# Interface replacements in a minibinder against 3-hydroxyacyl-ACP dehydratase

The starting design was a 94-residue minibinder whose first strand paired with a strand of a Streptomycetaceae 3-hydroxyacyl-ACP dehydratase. Its first helix lay against a target helix, while a connecting loop and the C-terminal region added contacts. All structures and binding outcomes were predictions, untested by experiment.

Target sequence: MTQHHPDPGDLLPYGYPALHVDRIVRHTPGALEAVKAVTYHELDSHLGSARPGRFPATLALESFLQACGLLVLQESEDAGGQLLIFGSARGVRVLGAVGAGELLVHNVELVDRDEETATFTGRSRAAGDGRVVLEVDRAITLIRPAGSLDAGAA

Starting binder: KRIESFSLAFFNRSYRRLMRPMVDEDVDDPNIEYDLIFYLKDGTPYLRIKKYNKDTNRSRYYLYKMDDDEIVEYDSDDDDDDDDIDDLDLRFLR

Folding the sequences together gives this model.
């Protein structure tokens, strides 16, 4: 029996090209697997990506963090009413890369959550051979009701 | 300038120019770890990146100020003054 999952673009407040997760493959309580298909046009080397065959490490990290956001929103009673803000990522290791025509697979786990934050750990791998691309020991996302930010400039 | 859009995706719009410390020349090295921390200082958003080499036990710090895309690099192996920025400094979000 195949579980149907919502499209990432319906949950996250991003559209292409800022959206970097294409599909949720599996969701269980506190864990999510999501996939990013890498295209040739995303191999922009402005950040030092060498040969145009590599998806930049900075975008791989962003894609991973978007998967973390999806896990929070999948488990939220009011996903549309929440704003997710990047707080930190620690113990980030870049161990490989994916290129055009490959799938980057994120496996993220919710380690802790309270009213204001969620903490994650996980890995990203190439789908074809399972090679590790990215490891993140701890990522913290801040959770706020939409429109409720404390804006010092306001 | 609104702070409510302080997500990595918002951050990522400027990201390519500011994230030079994660340049491909150092990727695939299992001895390299990065810490990335977002914080406000006097209402101004900053991203600090710590690049730690486990083999040499050396760290380098890169600070990016988000208002004007300024890049400030530290050549600091043992400068601990900025190491302990609190991950959960929620004051800028309250």

Each mutant was built on and compared with the best design so far, called the baseline. Residues belong to the binder unless marked as the target's.

## The connecting loop and flanking helices

The first mutant combined R20K and D28Y. R20 had no stable contact, whereas loop residue D28 formed a salt bridge with target R54 and hydrogen bonds to the target backbone at V94 and G96. Binding was expected to stay level with the baseline. Y28 hydrogen-bonded to target R54 and lay along target V94–A97, perhaps offsetting the lost bonds.

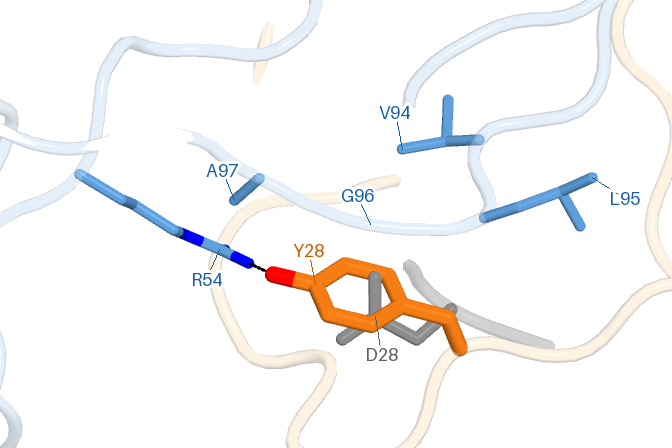
D28Y beside target R54 and V94–A97, with the old side chain gray, the new one orange and target residues blue. Each close-up shows one of several predicted models, with close polar atoms joined by dashes; some don't hold up in repeat predictions, and the text doesn't count them.

D24N, L88F and L90A altered both helices. D24 had hydrogen-bonded to target S49 and A50, L88 had touched target I140, and L90 target E116 and L142. The replacements left predicted affinity about as it was. Those contacts largely vanished, suggesting that they had contributed little.

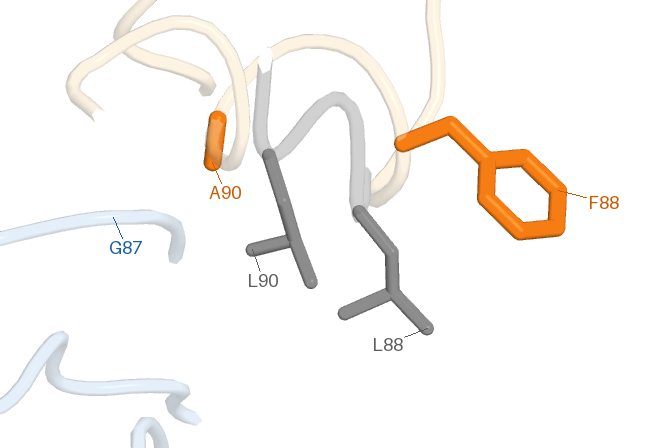
L90A and L88F with target G87, the old binder superimposed on the new pose.

D24P and L88F revisited two of these sites, together with I32L, where the strand grazed target V92 and R93. This mutant roughly matched the baseline in modelled binding. P24 met target R51, F88 reached target T117 and I140, and L32 remained marginal, so all three sites appeared tolerant.

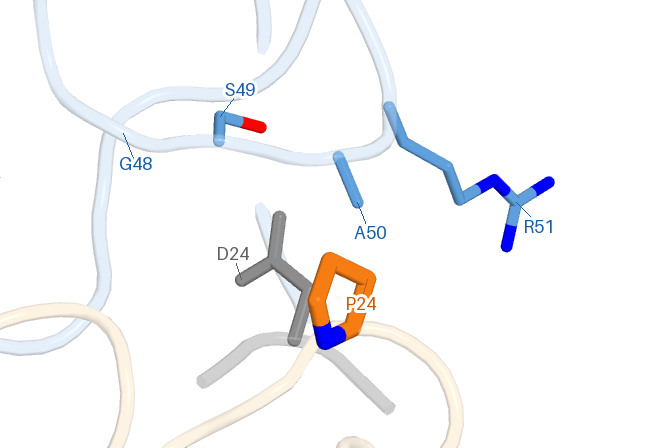
D24P beside target G48–R51.

## The paired strand and first helix

I32W, D35E and F38S all lay in the strand. I32 had been peripheral, D35 had formed a salt bridge with target R90, and F38 had rested on target F86 and G87. Predicted affinity was retained, and the starting design remained the baseline. E35 kept the bridge, while S38 preserved the backbone pairing and added hydrogen bonds to the target backbone, possibly compensating for the missing ring.

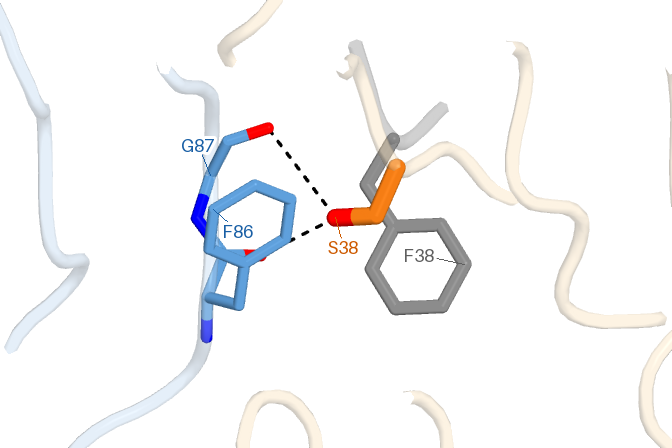
F38S beside target F86 and G87.

S5E, F11R and M22F changed the first helix. Of the old residues, only M22 had a steady partner, target T58. Computed binding moved upward, and this mutant became the baseline. In a shifted pose, E5 touched target L149 and F22 covered target A57, T58 and V94. R11 formed a salt bridge with target E62, hydrogen-bonded to target Y14 and leaned on target F86. E4 also engaged target I85 and R144, and S7 bonded to the backbone of target F86. Arginine's reach and charge plausibly suited this acidic and aromatic patch, although no replacement was isolated.

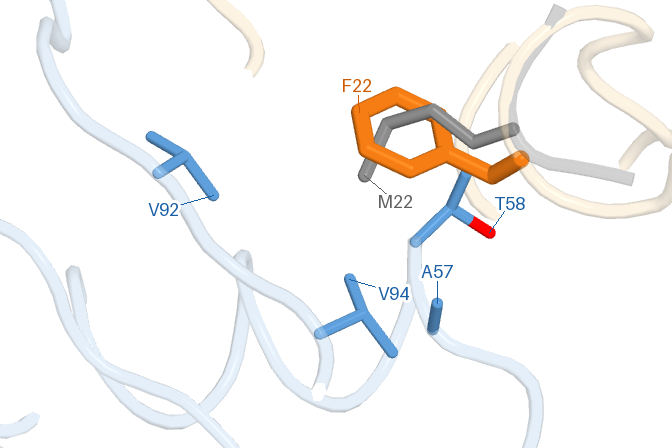
M22F among target A57, T58, V92 and V94.

E4Y was next paired with V27D. E4 had contacted target I85 and L149 and formed a salt bridge with target R144, while V27 had brushed target R51, R54 and V94. Predicted affinity was lower. Y4 touched target L83 and L149, and D27 paired with target R54. That new bridge apparently did not make up for the losses at position 4.

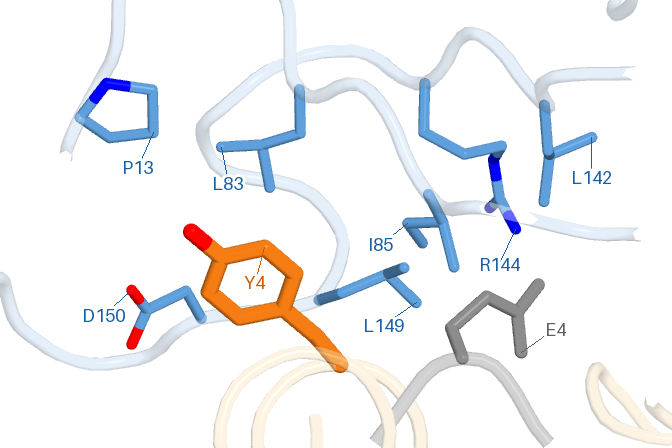
E4Y near target L83, I85, R144 and L149.

D35S, L36T and R91L replaced residues that had engaged, respectively, target R90, target L61 and F86, and target D114 and T117. Binding was expected to decrease sharply relative to the baseline. The pose shifted, the salt bridges at positions 35 and 91 disappeared, and T36 kept its backbone pairing but lost the nonpolar contacts. Any of these losses could have contributed.

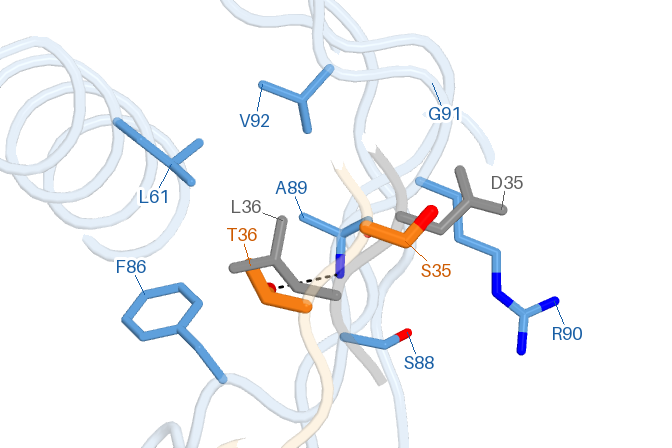
L36T and D35S near target L61, F86 and S88–V92.

Y34D, I37V and F38L shortened three strand side chains. Y34 had rested against target V92, I37 had skimmed target G87, S88 and R90, and F38 had covered target F86 and G87. The replacements weakened predicted affinity. Backbone pairing survived and V37 met target S88, but D34 lost the packing against target V92 and the pose moved. A carboxylate may have been ill suited to that nonpolar surface.

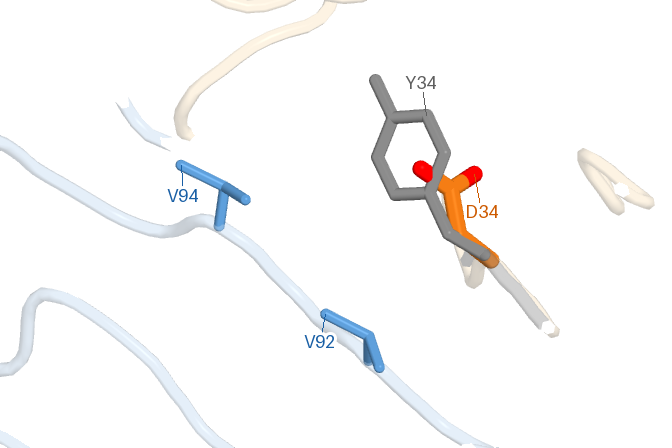
Y34D beside target V92 and V94.

## The helix faces, strand and loop

Another mutant carried L8M, Y15R and D87Q. L8 had touched target I85 and L149, Y15 target T58, L59 and E62, and D87 target S88, R90 and I140. It performed about like the baseline in modelled binding. M8 contacted target L83 and I85, R15 only grazed target L59, and Q87 disengaged. Both D87 and D35 lost their salt bridges to target R90, which therefore seemed dispensable.

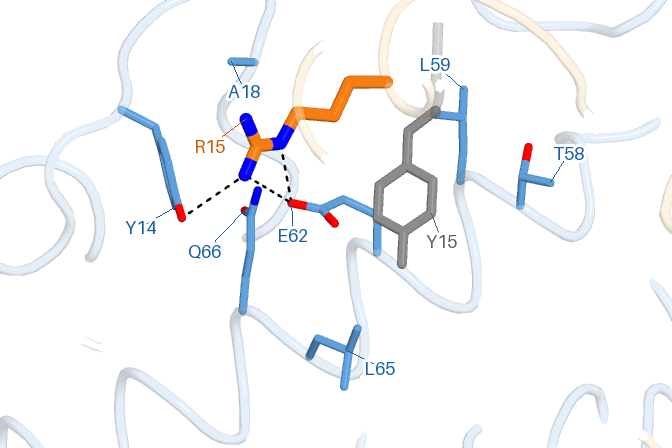
Y15R near target T58, L59 and E62.

V23T, D24L and L36V followed. V23 had lacked a steady partner, D24 had scarcely reached target A50, and L36 had sat against target L61 and F86. Predicted affinity was greatly diminished. No reliable pose emerged, so contacts could not explain the result.

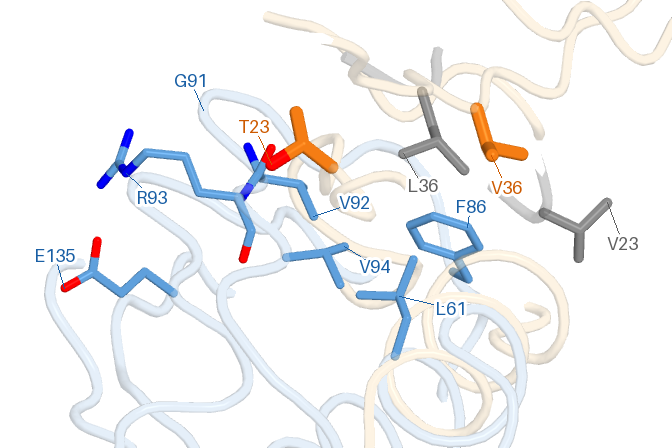
L36V and V23T superimposed on the earlier pose, near target L61, F86 and G91–V94.

L18I and V23Q changed a residue that skimmed target L47–S49 and one without stable contacts. Computed binding moved neither up nor down appreciably. I18 only brushed target T58 and Q23 stayed free, consistent with peripheral roles in this pose.

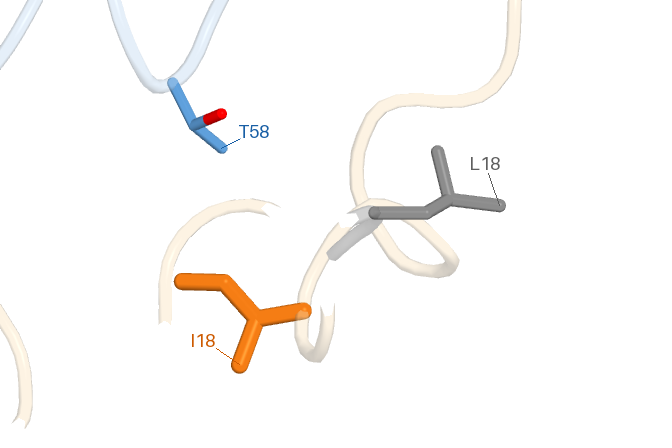
L18I near target T58, the old binder superimposed on the new pose.

L18F, L36V and I37Y combined two lightly engaged sites with the leucine that contacted target L61 and F86. Predicted affinity was lower. F18 gained target T58 and Y37 hydrogen-bonded to target R90, but V36 no longer reached target L61, and the shifted pose cost E4 and S7 contacts. As with threonine, a short, β-branched side chain probably fitted position 36 poorly.

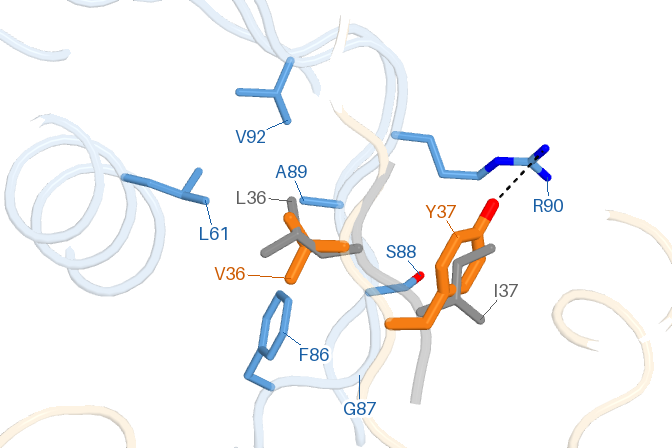
L36V and I37Y near target L61 and F86–R90.

R16K, Y34F and D87N were conservative in shape. R16 had grazed target P17 and L47, Y34 had lain against target V92, and D87 had paired with target R90. Binding was expected to stay level. F34 kept the tyrosine's contacts, suggesting that the hydroxyl was unnecessary. K16 and N87 had no steady partners, and the bridges to target R90 were again lost without evident cost.

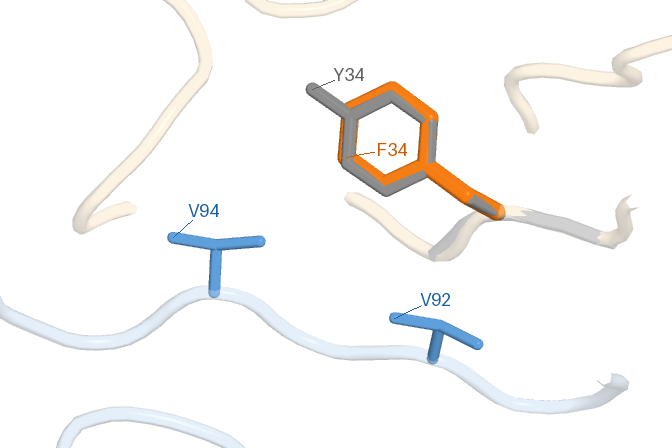
Y34F beside target V92 and V94.

L8A, D28S and E33G trimmed three separate regions. L8 had touched target I85 and L149, while D28 had formed salt bridges with target R51 and R54, and E33 with target R93. The replacements weakened predicted affinity. The smaller residues made little or no contact and the pose shifted, so lost packing and lost charge pairing may both have mattered.

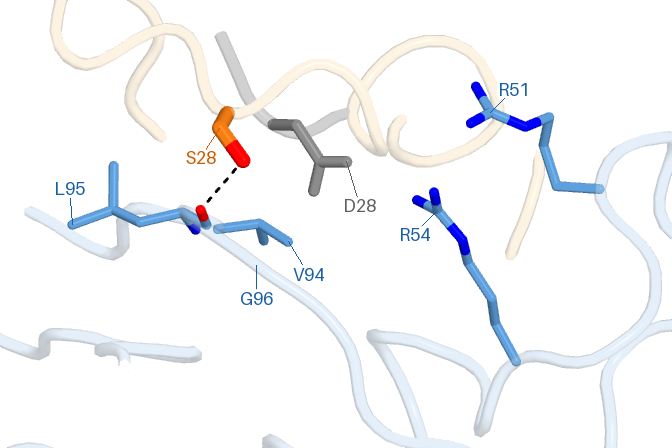
D28S near target R51, R54 and V94–G96.

Y15F and L18I lay in the first helix, where Y15 had contacted target T58, L59 and E62 and L18 had skimmed target L47–S49. This mutant outperformed the baseline in modelled binding and replaced it. F15 settled against target T58 and L61, while I18 had no steady contact. As the pose shifted, R11 gained target L65, R16 target L59 and V23 target A57, whereas F22 lost its contacts. Removing the hydroxyl may have let the ring fit a more nonpolar site. The earlier neutral mutant containing L18I pointed toward Y15F as the cause, without isolating it.

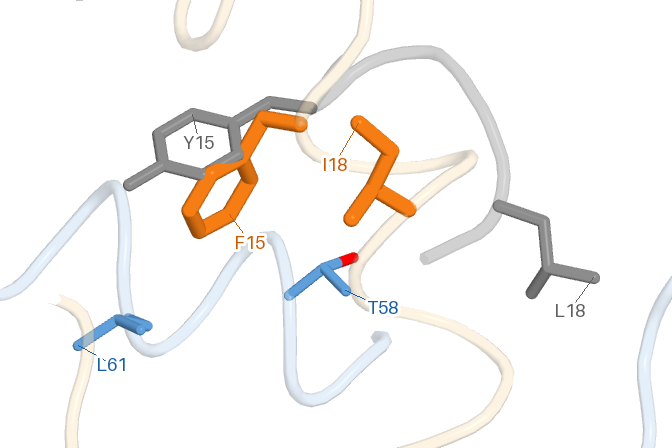
Y15F and L18I with target T58 and L61, the old binder superimposed on the new pose.

## The whole interface

The best design carried S5E, F11R, Y15F, L18I and M22F. It was predicted to bind far better than the start, with a confidently modelled interface.

Final binder: KRIEEFSLAFRNRSFRRIMRPFVDEDVDDPNIEYDLIFYLKDGTPYLRIKKYNKDTNRSRYYLYKMDDDEIVEYDSDDDDDDDDIDDLDLRFLR

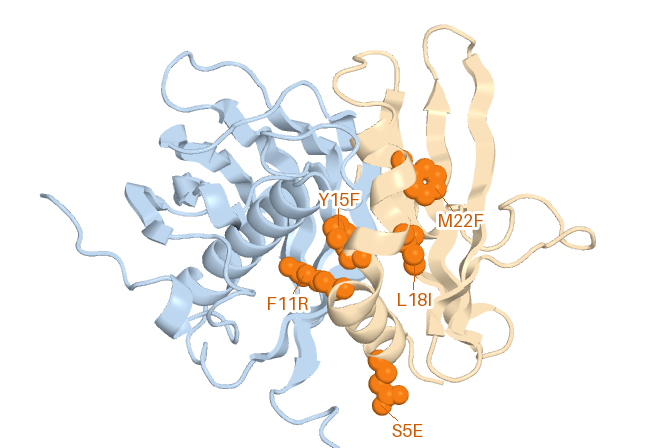
The final complex, with the target pale blue, the binder pale orange and side chains changed from the start as orange spheres.

The predictions favored a strand paired through positions 34, 36 and 38 with the target backbone between G87 and V92, carrying an aromatic ring at 34 and leucine at 36. On the first helix, they favored glutamate at 4 for target R144, serine at 7 for the backbone of target F86, a sizeable nonpolar residue at 8 for target I85, arginine at 11 for target E62, and phenylalanine at 15 for target T58 and L61. Acidic residues at 28 and 33 complemented target R51, R54 and R93, although tyrosine also served at 28. Positions 32, 87, 88 and 90 tolerated change.

Because replacements came in groups, individual preferences remained inferences. The predictions most consistently disfavored valine or threonine at 36. They also argued against aspartate at 34, tyrosine at 4, and trimming positions 8, 28 and 33 together.